Substitutions in a nanobody directed at a NIPSNAP family protein from Chloroflexota

An arginine in a helix of the target, a NIPSNAP family protein from Chloroflexota, met both the side chains and the backbone of the starting nanobody. All structures and binding effects described here were computed, and experiments would be required to confirm them.

Target sequence: MICFYSNQRKVNVIYELRIYECFAGKLSNLHDRFANHTMKLFEKQGITNIGYWVTDVGPNSNELTYILGFKDAAHRTKSWENFRNDPEWQKVFEESHADGIIVKNVRNQILIPTPYSPVK

Starting nanobody sequence: QVQLQESGGGLVQPGGSLRLSCAASGSIGSINFMGWYRQTPGNQRELVATIYSSGDTKYADSLKGRFTISRENAENTVYLQMNSLKPEDTAIYYCKYASIGPLFTLEEYWGQGTQVTVSS

Predicted complex (target, then binder):
Amino acid sequence: MICFYSNQRKVNVIYELRIYECFAGKLSNLHDRFANHTMKLFEKQGITNIGYWVTDVGPNSNELTYILGFKDAAHRTKSWENFRNDPEWQKVFEESHADGIIVKNVRNQILIPTPYSPVK
Amino acid sequence: QVQLQESGGGLVQPGGSLRLSCAASGSIGSINFMGWYRQTPGNQRELVATIYSSGDTKYADSLKGRFTISRENAENTVYLQMNSLKPEDTAIYYCKYASIGPLFTLEEYWGQGTQVTVSS
Repeated sequence: MICFYSNQRKVNVIYELRIYECFAGKLSNLHDRFANHTMKLFEKQGITNIGYWVTDVGPNSNELTYILGFKDAAHRTKSWENFRNDPEWQKVFEESHADGIIVKNVRNQILIPTPYSPVK
Repeated sequence: QVQLQESGGGLVQPGGSLRLSCAASGSIGSINFMGWYRQTPGNQRELVATIYSSGDTKYADSLKGRFTISRENAENTVYLQMNSLKPEDTAIYYCKYASIGPLFTLEEYWGQGTQVTVSS
């Protein structure tokens, strides 16, 4: 049996970059959902909020960029499953779309920090 | 892909009743919600009722008590029982099916709409 040391969590930590591209005029709806509900619901499921950004200068200003942290790949898989199945989240998600679709496209990347990253 | 099959609309006298049904088929998501919206000419679609896979429901405030939404989960079929119908209930009623996609985008499908006309 291979035993993992406590500092294996530093080596195995993964992050997920997510970029939500919104339909015209819908970015404020997405901000409201995240600020009022989604960030708390991530924490409820053990998902760590790392940071949230808007594009000031870039190819698309109508998007939300954010990074989440997970202990490892297994934790990510389980946490997303739990989040997806949370009835509170499902209601929030549905209600945020009462006036139509908000998000046009989502891109993601699963990231491992470099040894020199201040985020670990 | 999801197909929606609506039925049950028609012409009815004031005080009458109708039961709308909508069956979803195709690539049915494990986490989904269904509902009914209605639209009068020159106005946006408005919520009538939503039912989640958990069985929880939500109604438009003005319709509470006269309309009842129910669902057969095994058949992915939603029903709207409409009682004590009034001329102001005249509208096109749309079935909505929505599910949470792999990247947590909304995957939304609408029925073709069924006309409900309440007139003497």

Numbering is sequential along each chain and follows no antibody scheme. The arginine, target R84, hydrogen-bonded to the backbone of binder I100 and G101 in CDR3 and lay against binder I31 and F104. CDR3 also reached strands carrying target R18 and V106, while CDR2 faced the charged helical residues K91, E94 and E95. Every substitution was made in the binder, and each trial was compared with the current lead, initially the starting design.

Trial 1. F104D in CDR3 was predicted to weaken binding greatly. The phenylalanine had rested against target W80, F83 and R84, and the variant could not be placed with confidence. A short, charged side chain probably made a poor replacement for the ring's nonpolar surface.

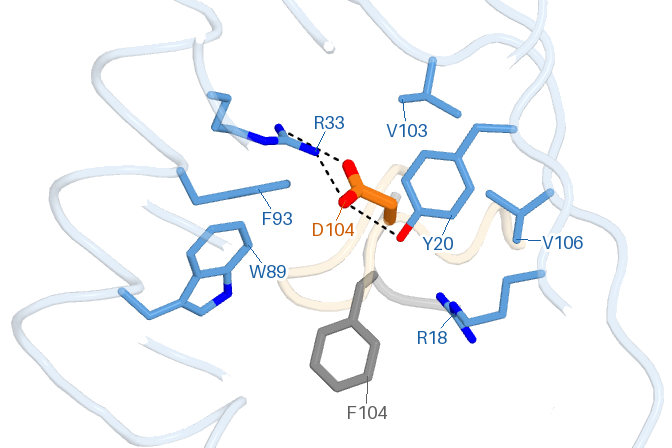
F104D near target R18, Y20, W89 and F93, with the old side chain gray, the new one orange and target residues blue. Here and below, any dashes link polar atoms that lie close in one sampled model; only those that persist from model to model count as bonds in the text.

Trial 2. I31M and F33W, both in CDR1, were predicted to be deleterious. Binder I31 had contacted target R84 and Q90, and binder F33 had covered target F93 and E94. Methionine added flexibility and tryptophan bulk, but no reliable pose emerged to show which mattered.

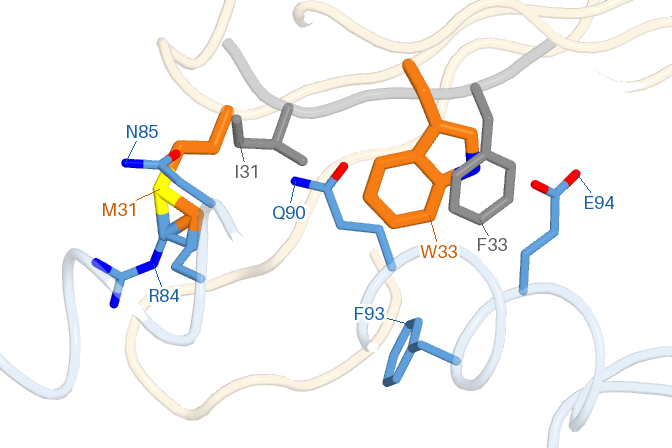
I31M and F33W with target R84, Q90, F93 and E94.

Trial 3. With F33W and L103F, computed binding went down sharply. Binder L103 in CDR3 had lain against target V106, its backbone hydrogen-bonded to target R18. Both replacements were larger, so crowding was possible, although the uncertain pose left this unresolved.

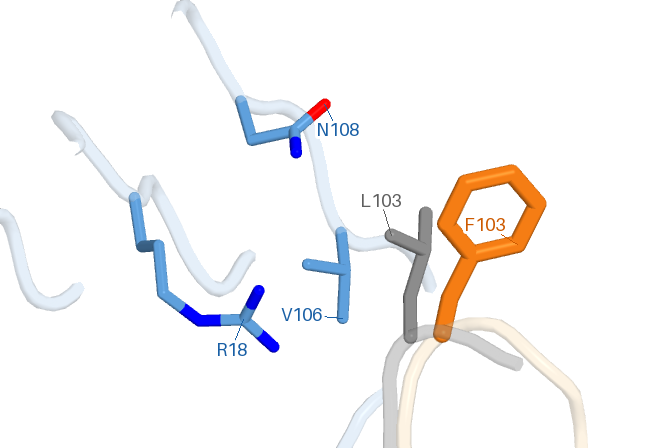
L103F with target R18, V106 and N108.

Trial 4. F33Y together with F104D was predicted to be neutral, and the current lead was kept. The tyrosine preserved the contacts with target F93 and E94. The aspartate formed salt bridges with target R18 and R84, hydrogen-bonded to Y20 and touched W89, while CDR2 gained contacts with target P87 and E94. The pocket thus offered polar partners that could compensate a carboxylate, but why this occurred only alongside F33Y was unclear.

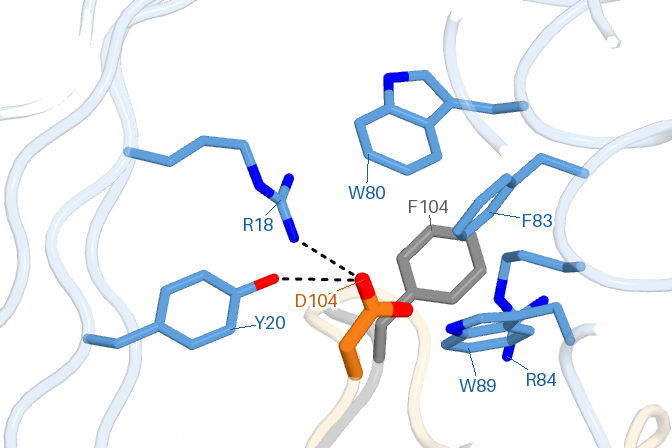
F104D with target R18, Y20, W80, F83, R84 and W89.

Trial 5. Predicted affinity fell with D56F and L103I. The first removed the CDR2 carboxylate that had paired with target K91, and the second moved a side-chain branch closer to the backbone beside target V106. Either could have contributed, and the variant's placement was uncertain.

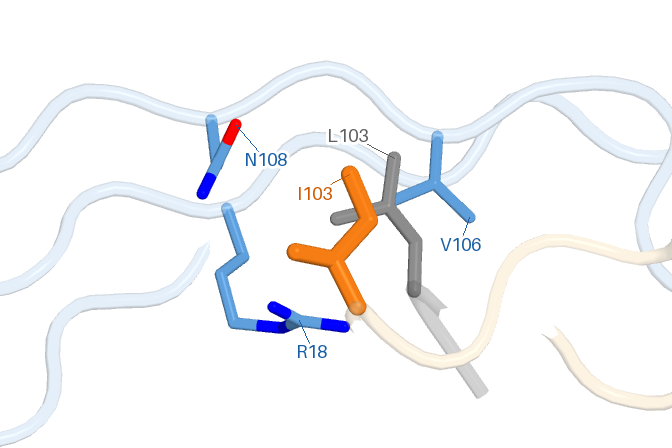
L103I with target R18, V106 and N108.

Trial 6. T50N and L103A were predicted to weaken binding. Binder T50 in CDR2 had touched target E94, and alanine offered much less surface than leucine to target V106. Lost packing was a plausible cause, though no dependable model supported it.

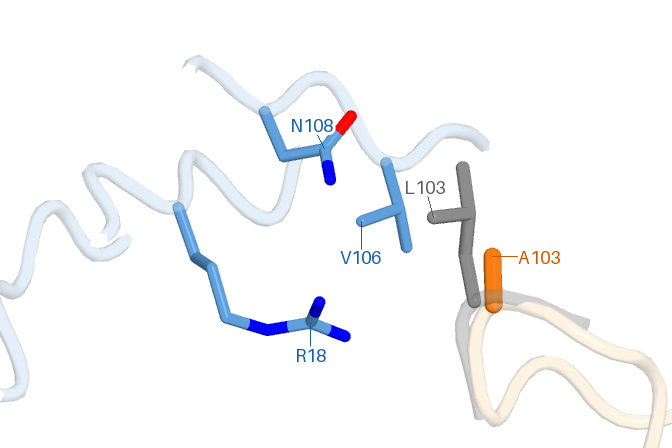
L103A with target R18, V106 and N108.

Trial 7. For F33L with T50V, computed binding went down. Both original residues had contacted target E94, and the pair removed an aromatic ring and a hydroxyl from its surroundings. The new contacts could not be established.

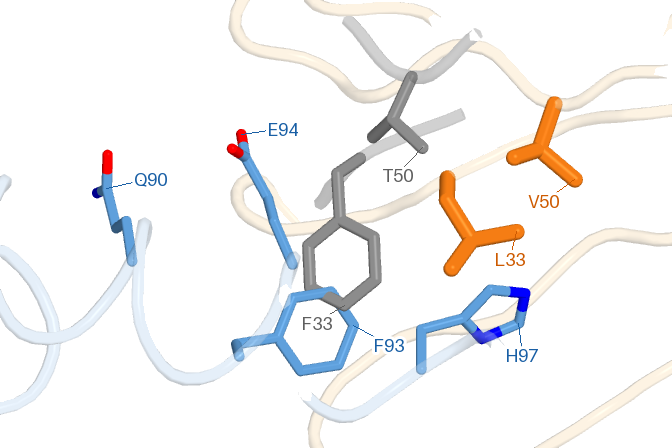
F33L and T50V with target Q90, F93, E94 and H97.

Trial 8. D56V and E108D were predicted to be deleterious, and the pose was unresolved. Valine could not maintain the salt bridge to target K91. Aspartate kept the charge of binder E108 in CDR3 but shortened the side chain that had rested on target I101.

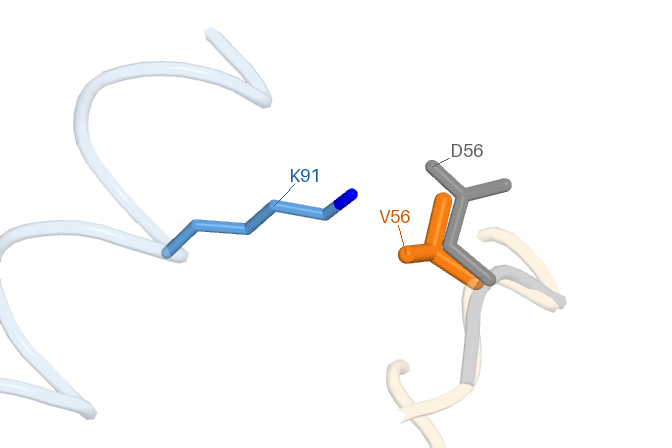
D56V beside target K91, with the variant overlaid on the earlier design's pose.

Trial 9. Y52F in CDR2 was predicted to strengthen binding and became the current lead. The ring lost its hydrogen bond to target E94 but stayed against K91 and E94 and also reached Q90. Binder K58 gained a salt bridge to target E94, which may have replaced the hydroxyl as a partner for that carboxylate.

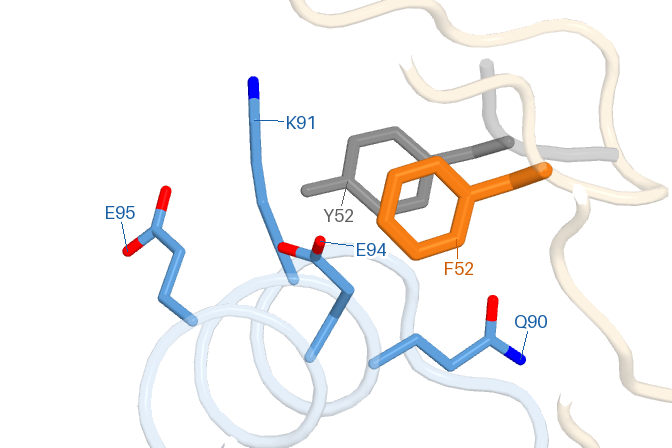
Y52F with target Q90, K91, E94 and E95.

Trial 10. E108G was predicted to be strongly deleterious. Glycine removed the side chain that had lain on target I101, and no trustworthy pose remained. Both the lost packing and a more flexible end to CDR3 could have been responsible.

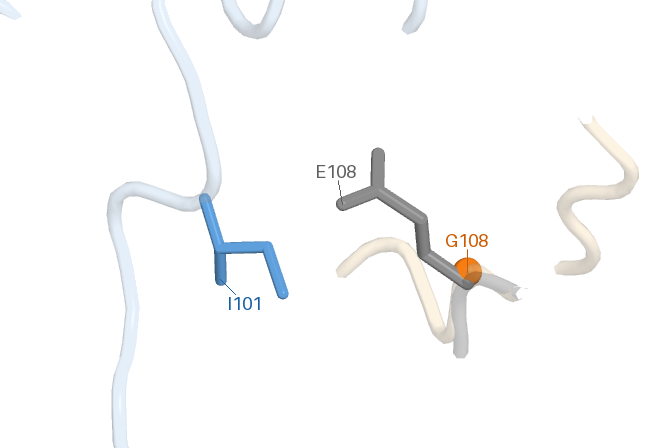
E108G beside target I101, with the variant overlaid on the earlier design's pose.

Trial 11. Predicted affinity fell steeply with F104Y. In the current lead, the phenylalanine sat among target W80, F83, R84 and W89. The tyrosine variant could not be reliably positioned, suggesting that the pocket had no room for a hydroxyl at the ring's tip.

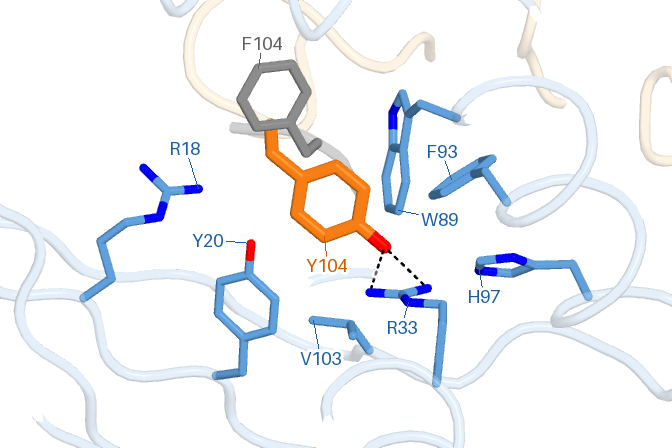
F104Y with target R18, Y20, W89, F93 and H97.

Trial 12. P102W and L106F, both in CDR3, were predicted to weaken binding. Binder P102 had only grazed target R84, whereas binder L106 had packed against target F93 and H97. The larger rings, or the loss of proline's rigidity, may have disturbed the loop, but the modelled complex was too uncertain to tell.

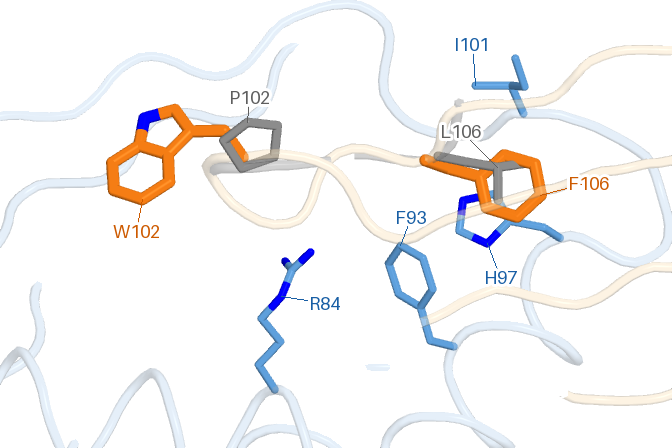
P102W and L106F with target R84, F93, H97 and I101.

Trial 13. With S54Q and F104L, computed binding went up substantially, and both were carried forward. Binder S54 in CDR2 had lacked a consistent contact, whereas the longer glutamine lay against target P87 and hydrogen-bonded to its backbone. Leucine retained the contacts with target W80, F83, R84 and W89 using a smaller side chain.

The surrounding interface also shifted. Binder framework residue Y37 hydrogen-bonded to the backbone of target A98, the backbone of binder S53 bonded to target E94, and binder F52 exchanged target K91 for E95. Binder T50 lost its hold on target E94. Neither substitution was tested alone, so the gain belonged to the pair.

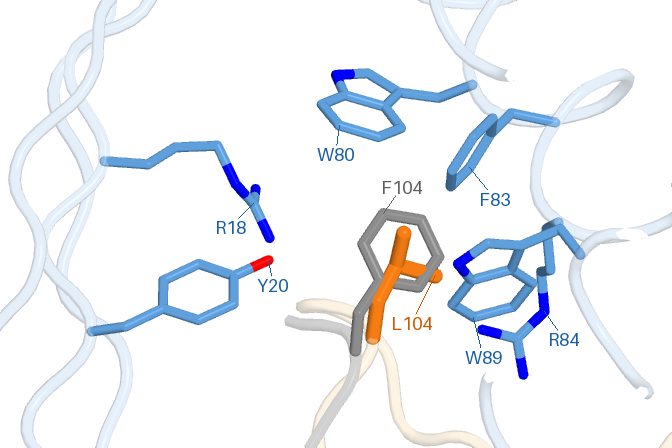
F104L with target R18, Y20, W80, F83, R84 and W89.

Trial 14. K96L and T105S, both in CDR3, were predicted to weaken binding markedly. Locally, little changed: leucine lost a marginal contact with target H97, and serine still touched target V106. Elsewhere, binder F33, Y37 and F52 lost contacts with target E94, A98 and E95, respectively, and binder D56 approached the like-charged E94. Removing a positive charge near this acidic surface may have encouraged the shift.

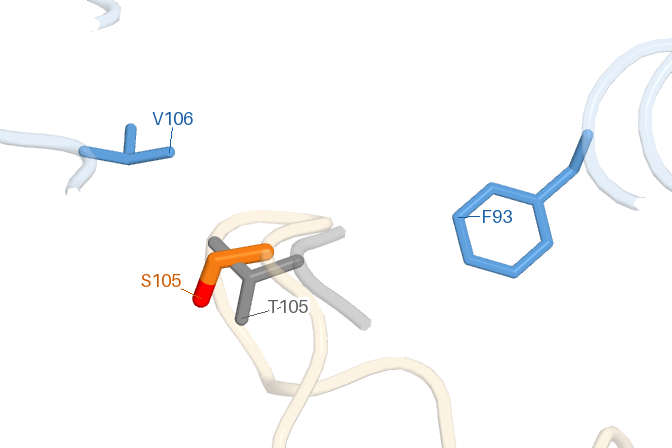
T105S with target F93 and V106.

Trial 15. Q54L with L103Y produced a large fall in predicted affinity. Leucine still touched target P87 but could not hydrogen-bond to its backbone. Tyrosine kept the contacts with target R18 and V106 and added N108, yet binder I100 and L104 both lost target W89. The added surface apparently did not offset the losses.

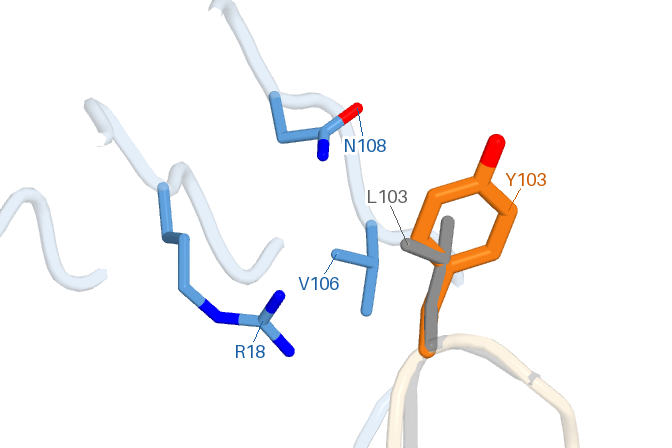
L103Y with target R18, V106 and N108.

Trial 16. F52K and T105R were predicted to be highly deleterious. Binder F52 had lain across target E94 and E95, and binder T105 against target V106. Although lysine complemented the glutamates in charge, no credible pose was obtained. Losing the ring or placing a long, charged arginine beside the valine could each have been costly.

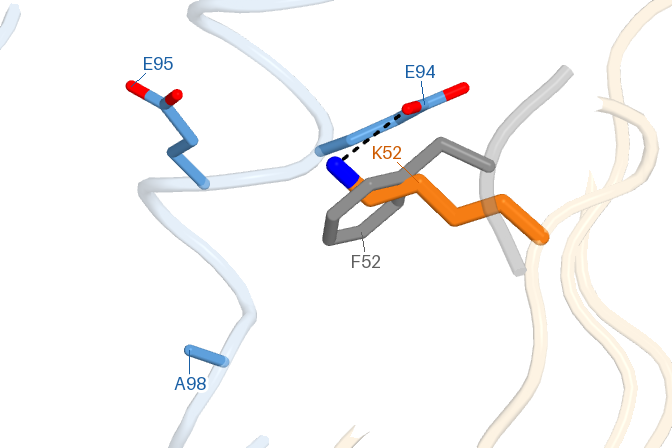
F52K with target E94, E95 and A98.

Trial 17. Computed binding went far down with K96L and G101Y, and the binder's position was left in doubt. Binder K96 had scarcely reached target H97, but the backbone of binder G101 had hydrogen-bonded to target R84. Tyrosine may have hindered a conformation available to glycine, although K96L, shared with trial 14, could also explain the decline.

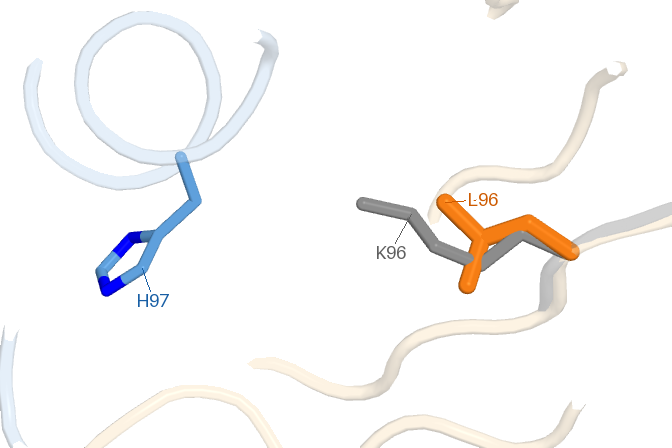
K96L beside target H97, with the variant overlaid on the earlier design's pose.

Trial 18. F33V and Q54Y were predicted to weaken binding considerably. Valine still contacted target E94, while tyrosine left target P87 to pack against K91 and E94 and hydrogen-bond to E95. Binder I31 moved from target R84 to E94, and binder F52 gained target A98, but Y37 lost its bond to that residue's backbone. As in trial 15, replacing the glutamine accompanied a decline, consistent with a useful polar contact at that end of the helix.

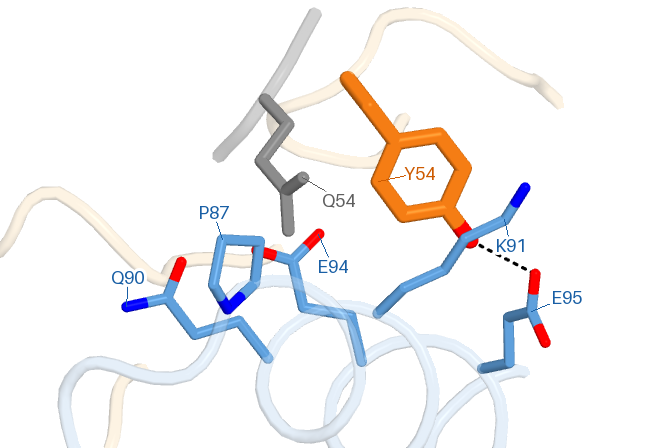
Q54Y with target P87, Q90, K91, E94 and E95.

Trial 19. Predicted affinity rose with F33S and L106P, and both were retained. Serine made only a glancing contact with target E94, but proline kept the leucine's contacts with target F93, H97 and I101 and added V103. Binder F52 gained target A98, and binder Q54 moved its hydrogen bond from target P87 to Q90. Binder I31 and T105 lost target R84 and V106, respectively. Proline may have stiffened CDR3 in a suitable shape, though its effect was not separated from that of serine.

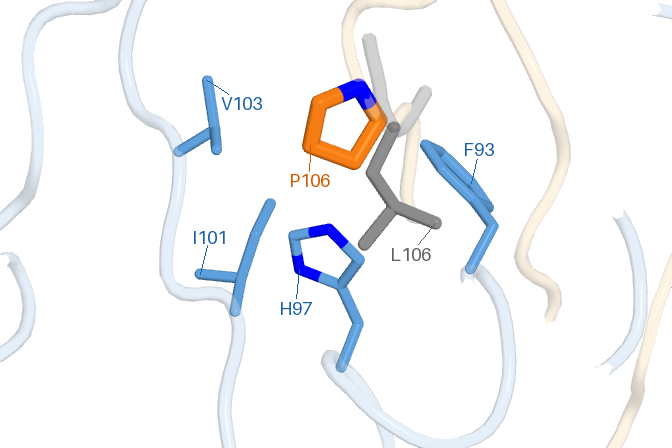
L106P with target F93, H97, I101 and V103.

The best design overall carried F33S, Y52F, S54Q, F104L and L106P. It had a confidently modelled interface and was predicted to bind far more strongly than the starting nanobody.

Final nanobody sequence: QVQLQESGGGLVQPGGSLRLSCAASGSIGSINSMGWYRQTPGNQRELVATIFSQGDTKYADSLKGRFTISRENAENTVYLQMNSLKPEDTAIYYCKYASIGPLLTPEEYWGQGTQVTVSS

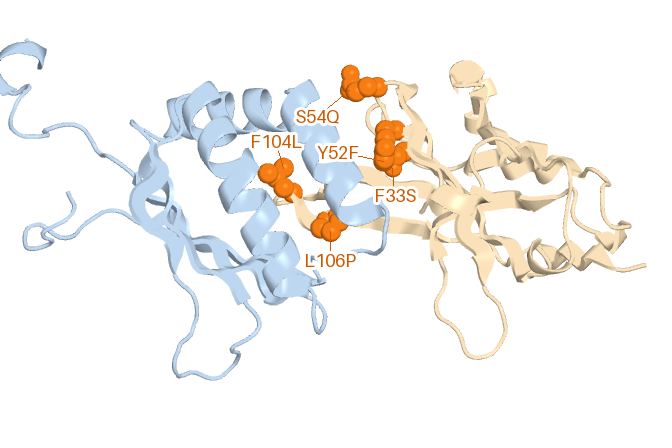
The final complex, with the target pale blue, the binder pale orange and side chains differing from the start shown as orange spheres.

The predictions favored a CDR3 with compact, nonpolar side chains: leucine at binder position 104 among target W80, F83, R84 and W89, proline at 106 against target F93, H97, I101 and V103, and leucine at 103 beside target V106. Binder I100 added packing on target W89 and F93, and the loop's backbone hydrogen-bonded to target R18 and R84. Binder E108 was best left at full length against target I101.

Along the charged helix, the predictions favored phenylalanine at binder position 52 over target E94, E95 and A98, and glutamine at 54 near target P87 and Q90. Binder Y37 bonded to the backbone of target A98, S53 bonded to target E94, and D56 and K58 paired with target K91 and D99. Position 33 did not need a ring in the final setting.

The clearest changes to avoid were tyrosine or an uncompensated aspartate at binder position 104 and glycine at 108. Added aromatic bulk elsewhere in CDR3 and replacement of binder Q54, D56 or K96 were also disfavored, although that evidence came only from paired substitutions.